Antibody Fv substitutions against a DUF1934 family protein

A binding site made mostly of β-strands presents closely spaced side chains of very different chemistry. On this DUF1934 family protein from Mycoplasmatota, methionine, leucine, isoleucine and aromatic rings lie among acidic, basic and neutral polar groups. A binder has to cover the nonpolar surface while compensating for any polar group that it cuts off from water.

The target sequence is: MKVQVDFSLMATDGTSIRFLTDGELTVEDNIRRLKFIEQTDAKLLTAIDIYTNKVKILRTGLIMMDMELNPQHETTLKMNTKEKFEMSMRCITDHLVIDDDYFEAIYQTEMDKEQGVYHQLKVTFKQDNTN

The starting binder is an antibody Fv with the sequence: VH: EVQLVESGGGLIQPGGSLRLSCAASGLTVSRNDMSWVRQAPGKGLEWVSVITKYGLTFYADSVKGRFTISRDNSKNTLYLQMNSLRAEDTAVYYCARDEFGFDSWGQGTLVTVSS VL: DIQMTQSPSSLSASVGDRVTITCQASQDISIYLNWYQQKPGKAPKLLIYDATNLYTGVPSRFSGSGSGTDFTFTISSLQPEDIATYYCQQEQKLPWTFGQGTRLEIK

A model of the two together, with the target as the first chain:
């Protein structure tokens, strides 16, 4: 199903990303999968699996980033580049709201001994009925 | 009927401090993204700071490290603590809700920073 | 920071005229542009959000169009109560930034 994706990320490290793009929403085994190309310079291919109470995000292109937003326990954000450079961070989800056409999350990412970076993420995906 | 009422403005010397308050009714401050926006006399609008409904804070570079946005949920009130004030901070300060753009505004409170 | 440039800085028009104000962003802001009206001594008032959406209670003579870097605000038939300064504002990237304003007068 074709959807319009409105992506908004604000983070305490100064990151601010917002874009509107076309995406594809599919449902398999009660998991909603949202796919789109990020409208940023990096043009990462993003796949988001939306479960009942967690969200998994995979971003691929010049980098690969794999993370899970889950308020019930700490998870690990994994990121690598070409040539086997690998980095991981602790991922702590403070809030997660999931609804039919959007989700919202507050999460922290932490590397050892560093103050965490707080993120506010909102992703809206509405069926495109104007075509 | 949303109502936002700012207070705490006044005349202060450079280097001084003021705390602005914004009392809200008809909306819940802790459930909304709330911003301060300022306007120097005869000039345009400048965004200053936001506290998101989840409590994250962001600041314009011109005020970062000097201003602190906060809220008291029990009083349904937004605050702006302004330290190390400079002449260029002279402005009317508005509080505003950011839902569909800045869709609710207070009447503003004037801060004058002068010797 | 994303700079927002409005044109013209001021204009005069007659009641019933079609009025057009433009806003140019220094980089692509997609649709994330809002328009405000401010009368002297008063707070700004949201008219249009996300380039084209008329805010609740705003008269239908107000409209907006555009995307990317070039945006247009239109009053289809100017009324006496439309005397104000108009601002565009982007919400694509922090810090949120405003245009310098356009003062509208009636002849």
């Amino acid at each position: 199903m074709k959807v319009q994706v409105d992506f908004s990320l604000m983070a305490t490290d100064g990151t601010s990303i917002r874009f509107l793009t076309d995406g594809e929403l599919t449902v398999e085994d009660n998991i909603r999968r949202l796919k789109f190309i990020e409208q940023t310079d990096a043009k990462l291919l993003t796949a988001i699996d939306i479960y009942t109470n967690k969200v998994k995000i995979l971003r691929t292109g010049l980098i690969m980033m794999d993370m899970e937003l889950n308020p019930q326990h700490e998870t690990t954000l994994k990121m690598n580049t070409k040539e086997k450079f690998e980095m991981s961070m602790r991922c702590i989800t403070d809030h997660l709201v999931i609804d039919d056409d959007y989700f919202e999350a507050i999460y922290q990412t932490e590397m050892d001994k560093e103050q965490g970076v707080y993120h506010q993420l909102k992703v809206t995906f509405k069926q495109d009925n104007t075509n | 009927e949303v109502q936002l009422v700012e207070s705490g403005g006044g005349l202060i010397q450079p280097g001084g401090s003021l705390r602005l308050s914004c009392a809200a009714s008809g909306l819940t401050v802790s459930r909304n993204d709330m911003s301060w926006v300022r306007q120097a006399p005869g000039k345009g609008l400048e965004w200053v700071s936001v506290i998101t409904k989840y409590g994250l804070t962001f600041y314009a570079d011109s005020v970062k490290g000097r201003f602190t946005i906060s809220r008291d949920n029990s009083k349904n009130t937004l605050y702006l603590q302004m330290n190390s004030l400079r002449a260029e901070d002279t402005a009317v300060y508005y509080c505003a809700r950011d839902e569909f753009g800045f869709d609710s505004w207070g009447q503003g409170t004037l801060v004058t920073v002068s010797s | 920071d994303i700079q927002m440039t409005q044109s013209p800085s001021s204009l005069s028009a007659s009641v019933g005229d079609r009025v057009t104000i433009t806003c140019q962003a220094s980089q692509d802001i997609s649709i994330y542009l809002n328009w405000y009206q401010q009368k002297p001594g008063k707070a700004p008032k949201l008219l249009i959000y996300d380039a084209t959406n008329l805010y609740t209670g705003v008269p239908s003579r107000f409209s907006g169009s555009g995307s990317g870097t070039d945006f247009t605000f239109t009053i289809s038939s100017l009324q006496p109560e439309d005397i104000a300064t108009y601002y565009c504002q982007q919400e694509q990237k922090l810090p949120w930034t405003f245009g310098q304003g356009t003062r509208l007068e009636i002849k």

All structures and binding effects here come from computation, not from measurement. Numbering is sequential along each chain and follows no antibody scheme. Binder residues are marked heavy-chain or light-chain, and all others belong to the target. Each mutant is made from, and compared with, the best design so far, called the parent.

The first substitution is light-chain Y32F, in CDR-L1. The tyrosine lies against Asp6, Arg18 and Phe19, with hydrogen bonds to Asp6 and the backbone of Phe19 and Leu20. The predicted effect on binding is favorable. Phenylalanine gives up those hydrogen bonds but still rests on Arg18 and Phe19, which suggests that the hydroxyl does not repay the cost of taking it out of water. This mutant becomes the parent.

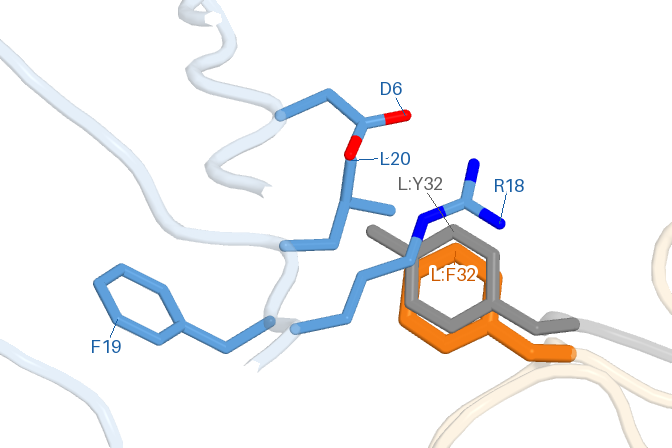
Light-chain Y32F, with the old side chain in gray, the new one in orange, and target residues Asp6, Arg18, Phe19 and Leu20 in blue. Throughout, dashed lines are the polar contacts of just the one model drawn; the text goes by what most predictions agree on, which may be fewer bonds.

Heavy-chain K53T, in CDR-H2, replaces a lysine that forms a salt bridge with Glu104. The computed verdict is a loss. Threonine, short and uncharged, finds no lasting contact with the target, so the missing charge pair is the likely cost. The lysine stays.

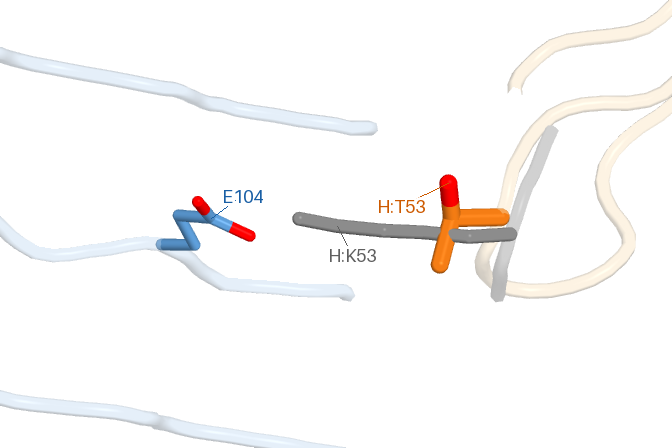
Heavy-chain K53T, shown with target Glu104.

Heavy-chain Y54F takes the hydroxyl off a CDR-H2 tyrosine that contacts His95, Glu104, Ile106 and Gln120 and hydrogen-bonds to Glu104. When it is modeled, the complex is strongly destabilized. The mutant cannot be placed reliably on the target, so its contacts are unknown. Since only the hydroxyl differs, the bond to the carboxylate is probably important. The parent is unchanged.

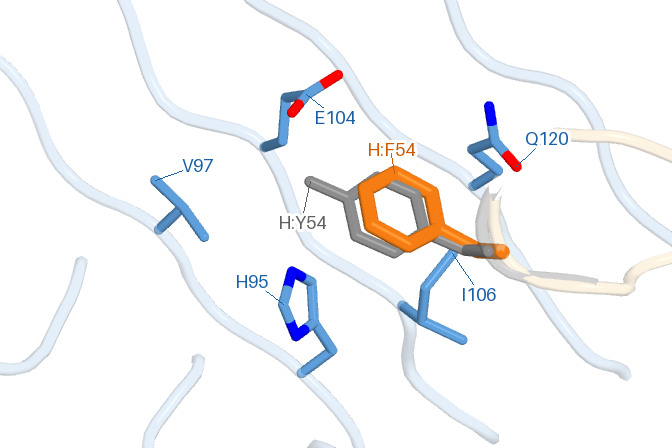
Heavy-chain Y54F, shown with target His95, Val97, Glu104, Ile106 and Gln120.

The next mutant combines heavy-chain T52Y in CDR-H2 with light-chain Q92Y in CDR-L3. The threonine touches and hydrogen-bonds to Gln120, while the glutamine hydrogen-bonds to the backbone of Arg18. With both tyrosines in place, the Fv is expected to bind far worse, and no trustworthy bound arrangement emerges. Either ring might crowd its site or break a useful hydrogen bond, but the effects cannot be separated. Neither is kept.

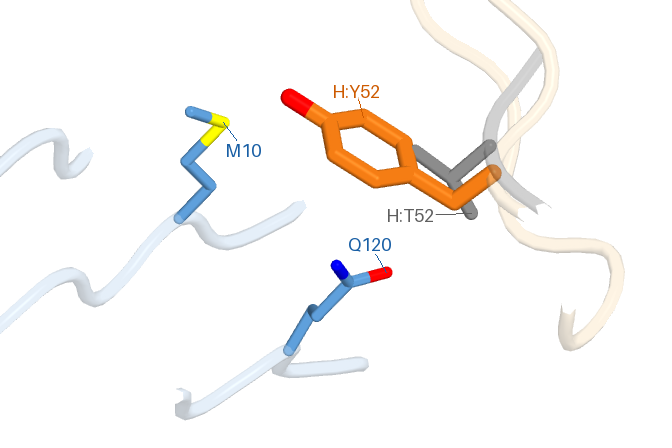
Heavy-chain T52Y, shown with target Met10 and Gln120.

Light-chain S30Y changes a CDR-L1 serine that only grazes Leu20. Compared with the parent, the mutant shows a gain in predicted affinity. The tyrosine lies against both Phe19 and Leu20, apparently covering nonpolar surface that serine is too small to reach. The substitution is carried forward.

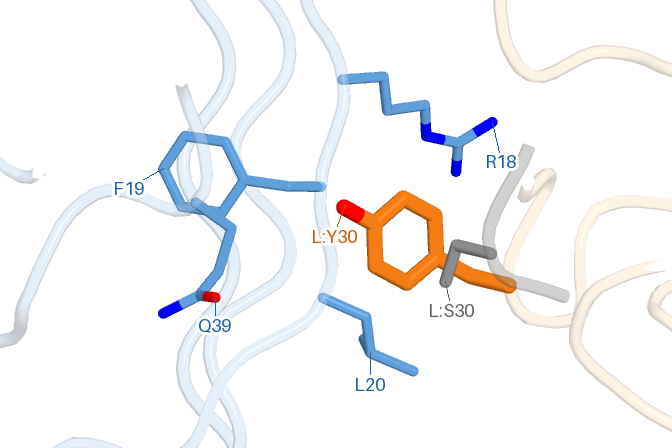
Light-chain S30Y, shown with target Arg18, Phe19, Leu20 and Gln39.

Light-chain K93Y changes a CDR-L3 lysine in marginal contact with Ser16. Carrying it, the Fv is severely impaired in modeled binding. No dependable complex is obtained, and the lysine's slight contact does not explain so large an effect. The parent keeps its lysine.

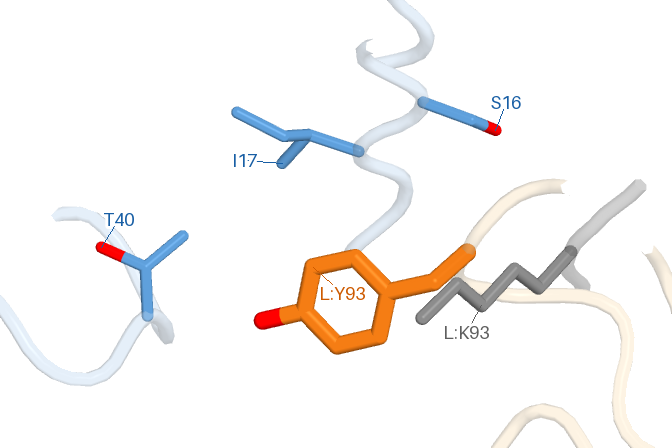
Light-chain K93Y, shown with target Ser16, Ile17 and Thr40.

Heavy-chain Y54S puts a small alcohol in place of the tyrosine that spans His95, Glu104, Ile106 and Gln120. The computed effect on binding is highly detrimental. Serine touches Ile106 and hydrogen-bonds to Gln120, but reaches neither His95 nor Glu104. Contacts shift elsewhere too: heavy-chain Asp33 gains a salt bridge to Lys122, heavy-chain Lys53 comes close to that same positive charge, and light-chain Leu94 loses its backbone hydrogen bond to Ser16. Together with the phenylalanine result, this suggests a need for both the ring and the hydroxyl at its tip. Tyrosine is retained.

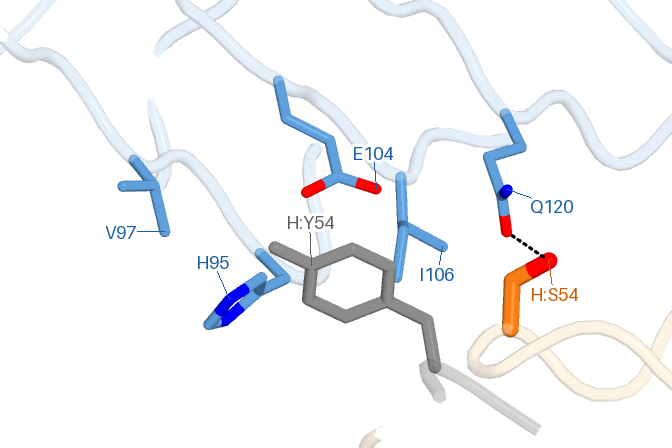
Heavy-chain Y54S, shown with target His95, Val97, Glu104, Ile106 and Gln120.

Light-chain F32E introduces a carboxylate where the parent's ring rests on Asp6, Arg18 and Leu20. The predicted verdict is a large loss, with no reliable binding geometry. Glutamate could in principle pair with Arg18, but removing the aromatic surface and bringing a negative charge near Asp6 probably outweigh that. The mutant is set aside.

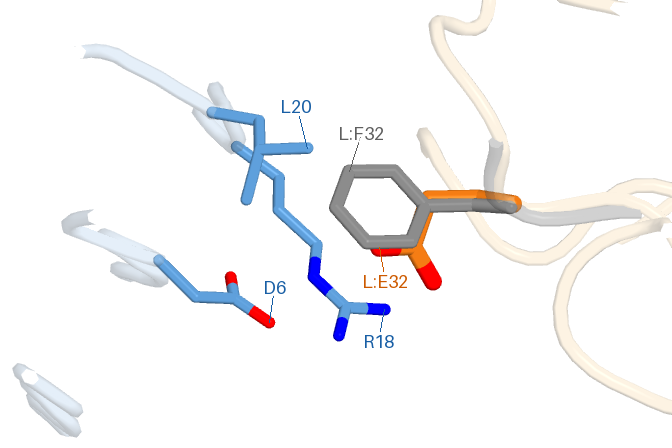
Light-chain F32E, laid onto the parent's pose, with target Asp6, Arg18 and Leu20.

Light-chain E91P, in CDR-L3, replaces a glutamate whose backbone hydrogen-bonds to Arg18. When this is modeled, the complex is stabilized. Proline only brushes Arg18. Nearby, light-chain Tyr30 gains contact with Gln39 and light-chain Leu94 with Ser16, while light-chain Trp96 leaves Met10. Proline's own contact does not account for the gain; it may restrict the loop to a suitable shape, or the benefit may lie in removing a charge. This mutant is the new parent.

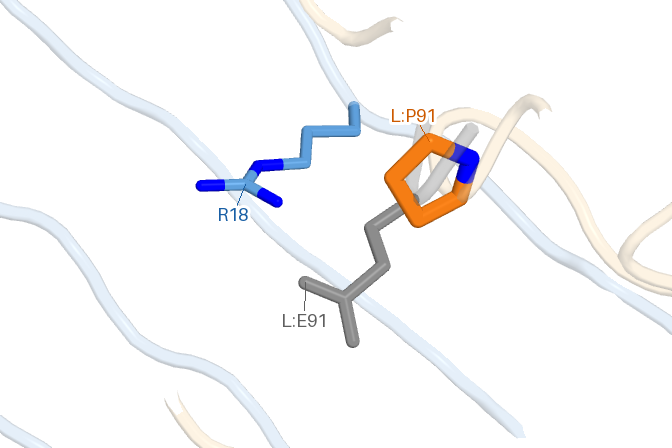
Light-chain E91P, shown with target Arg18.

Heavy-chain T52I and T57A come together in CDR-H2. Heavy-chain Thr52 touches and hydrogen-bonds to Gln120, whereas heavy-chain Thr57 has no persistent target contact. With the pair in place, the Fv is expected to bind better. Isoleucine sits against Gln120 without the hydrogen bond, and alanine just reaches Thr12. Light-chain Trp96 returns to Met10, while packing is lost between heavy-chain Tyr54 and Gln120 and between light-chain Tyr30 and Gln39. Isoleucine may fit because it keeps threonine's branched shape and adds nonpolar surface, but neither substitution can be credited alone. Both are carried forward.

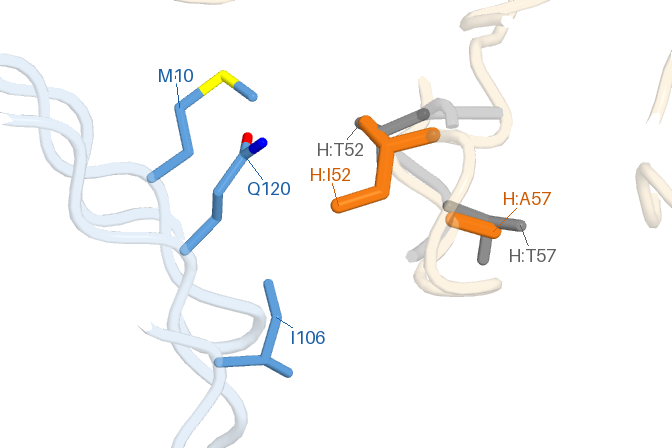
Heavy-chain T52I and T57A, shown with target Met10, Ile106 and Gln120.

Light-chain Y30W and F32L alter CDR-L1 together. The tyrosine covers Phe19 and Leu20 and hydrogen-bonds to the Gln39 backbone, and the phenylalanine meets Asp6, Arg18 and Leu20. Against the parent, the mutant shows a large loss of computed affinity. Tryptophan contacts Phe19, Leu20 and Gln39 and hydrogen-bonds to the Leu20 backbone, while leucine keeps Arg18 and Leu20 but not Asp6. Losing the flat ring against Arg18 is a possible cause, although the bulkier tryptophan could also be responsible. The parent stands.

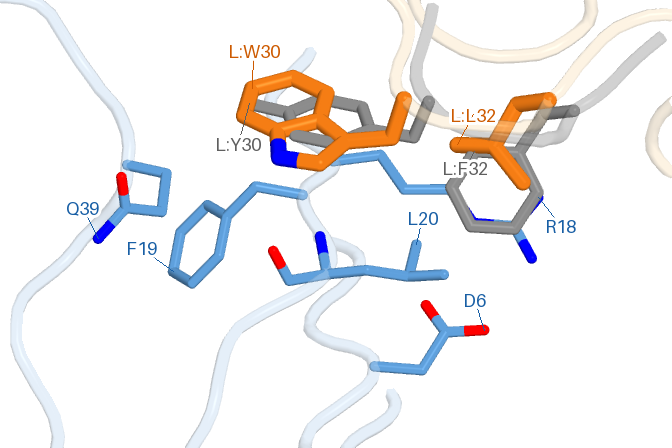
Light-chain Y30W and F32L, shown with target Asp6, Arg18, Phe19, Leu20 and Gln39.

Heavy-chain F58V replaces a CDR-H2 ring that lies across Met10, Ala11 and Thr12. Carrying valine, the Fv is greatly impaired in predicted binding. The smaller side chain reaches only Met10. Heavy-chain Leu56 trades Ile106 for Thr12, and light-chain Phe32 picks up Phe19. Valine seems too short to cover this stretch of the target, and phenylalanine stays.

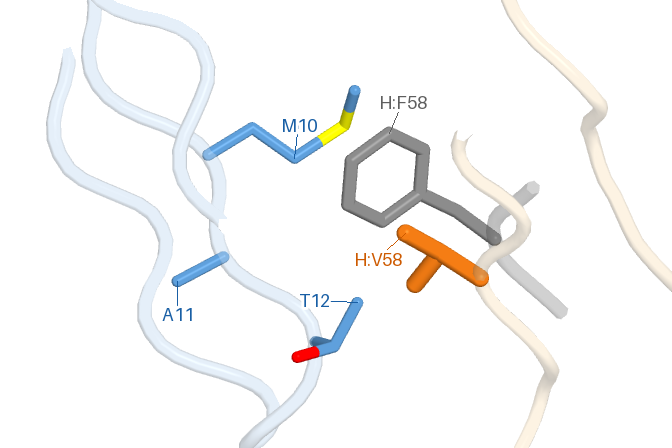
Heavy-chain F58V, shown with target Met10, Ala11 and Thr12.

Light-chain F32P exchanges the ring on Asp6, Arg18 and Leu20 for proline. The modeled effect on binding is strongly detrimental. Proline still touches Arg18 and Leu20, but light-chain Tyr30 leaves Phe19 and Leu20 for Gln39, and light-chain Gln92 loses its bond to the Arg18 backbone. Salt bridges from heavy-chain Asp33 to Lys122 and heavy-chain Lys53 to Glu104 appear without making up the difference. Proline probably disturbs the seating of CDR-L1 as well as removing aromatic surface. It is not adopted.

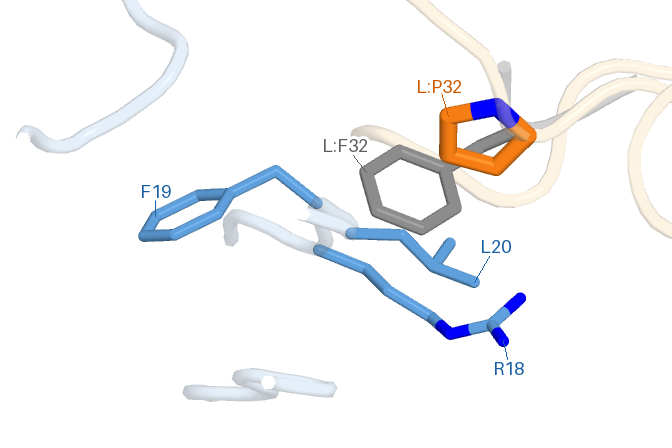
Light-chain F32P, with the parent laid onto the mutant's pose, beside target Arg18, Phe19 and Leu20.

Heavy-chain L56F and F58Y enlarge two CDR-H2 residues, the leucine against Ile106 and Tyr118 and the phenylalanine against Met10, Ala11 and Thr12. The computed verdict is a large loss. Both new side chains keep the same partners, although light-chain Trp96 loses Met10. These contacts explain little; the added bulk or a poorly accommodated hydroxyl could be at fault. Neither substitution is retained.

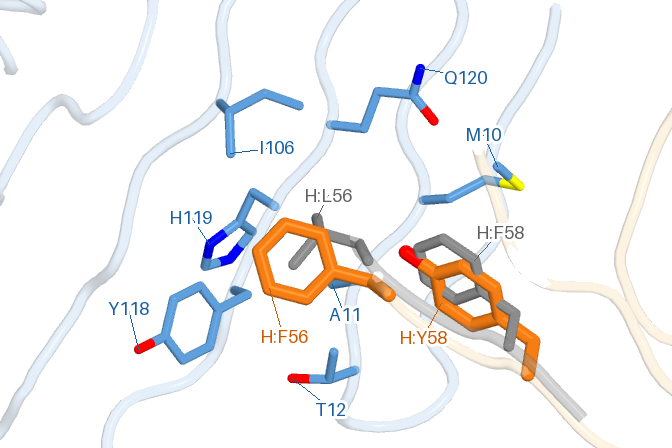
Heavy-chain L56F and F58Y, shown with target residues including Met10, Ala11, Thr12, Ile106 and Tyr118.

Heavy-chain Y54L is paired with light-chain L94N. The tyrosine contacts His95, Glu104 and Ile106 and hydrogen-bonds to Glu104. The CDR-L3 leucine touches Met10 and Ser16, and its backbone hydrogen-bonds to Ser16. When the pair is modeled, the complex is greatly destabilized. The new leucine keeps His95 and Ile106 but not Glu104, and heavy-chain Leu56 comes off Ile106. Asparagine keeps Met10 and the backbone bond but no longer packs against Ser16. The lost Glu104 bond fits the other results at heavy-chain position 54, though a polar amide beside Met10 may also cost something. The parent is unchanged.

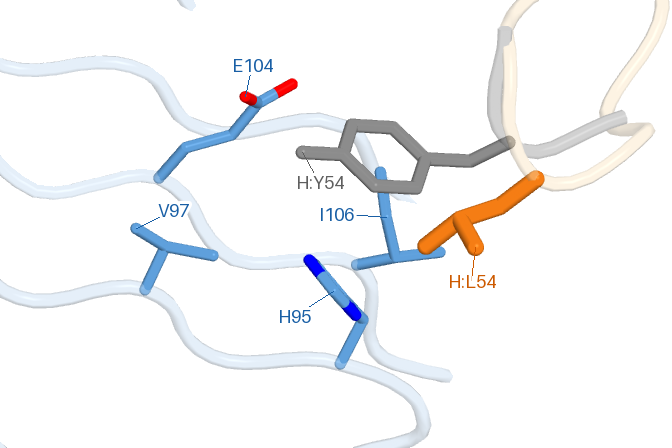
Heavy-chain Y54L, shown with target His95, Val97, Glu104 and Ile106.

Heavy-chain K53A shortens a lysine that, in this parent, only skims Glu104. With alanine in place, the Fv is expected to bind worse. Alanine makes no consistent target contact, and neighboring heavy-chain Tyr54 loses its hydrogen bond to Glu104. As the threonine mutant also suggests, a positive charge near this carboxylate seems useful, here even without a firm salt bridge. The lysine is kept.

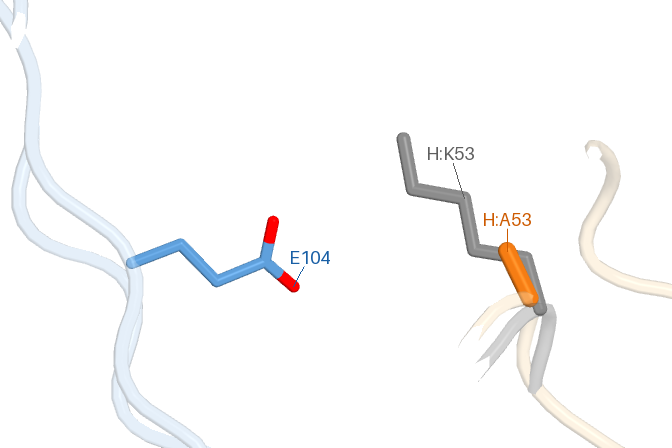
Heavy-chain K53A, shown with target Glu104.

The best design overall carries heavy-chain T52I and T57A with light-chain S30Y, Y32F and E91P. It is predicted to bind far better than the starting Fv, and its interface is modeled with confidence.

Its sequence is: VH: EVQLVESGGGLIQPGGSLRLSCAASGLTVSRNDMSWVRQAPGKGLEWVSVIIKYGLAFYADSVKGRFTISRDNSKNTLYLQMNSLRAEDTAVYYCARDEFGFDSWGQGTLVTVSS VL: DIQMTQSPSSLSASVGDRVTITCQASQDIYIFLNWYQQKPGKAPKLLIYDATNLYTGVPSRFSGSGSGTDFTFTISSLQPEDIATYYCQQPQKLPWTFGQGTRLEIK

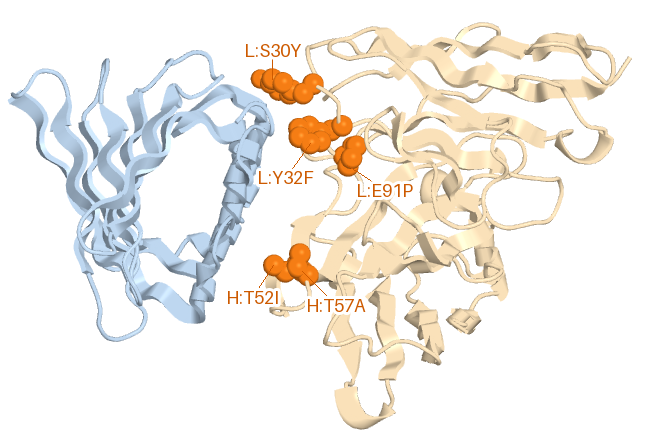
The whole final complex, with the target in pale blue, the binder in pale orange, and side chains that differ from the start as orange spheres.

On the heavy-chain side, the predictions favor an interface carried by CDR-H2. Heavy-chain Tyr54 appears to need both its ring, against His95 and Ile106, and its hydroxyl, bonded to Glu104, with the positive heavy-chain Lys53 beside it. Phenylalanine is preferred at heavy-chain position 58 to cover Met10, Ala11 and Thr12. Medium-sized aliphatic residues suit heavy-chain position 52, on Gln120, and position 56, on Ile106 and Tyr118, although the evidence for these and for heavy-chain Ala57 comes only from paired substitutions.

On the light-chain side, they favor aromatic cover of the strand from Arg18 to Leu20, with tyrosine at position 30 and phenylalanine at position 32, along with proline at position 91. The best design also keeps light-chain Gln92 bonded to the Arg18 backbone, light-chain Lys93 against Ser16, and light-chain Leu94 and Trp96 against Met10.

The predictions argue against shrinking the heavy-chain rings, removing the heavy-chain Tyr54 hydroxyl or the neighboring positive charge, and putting glutamate or proline at light-chain position 32. Added aromatic bulk is favored where it reaches Phe19 and Leu20 in place of a serine. It is disfavored at light-chain position 93 and in each paired substitution that includes it.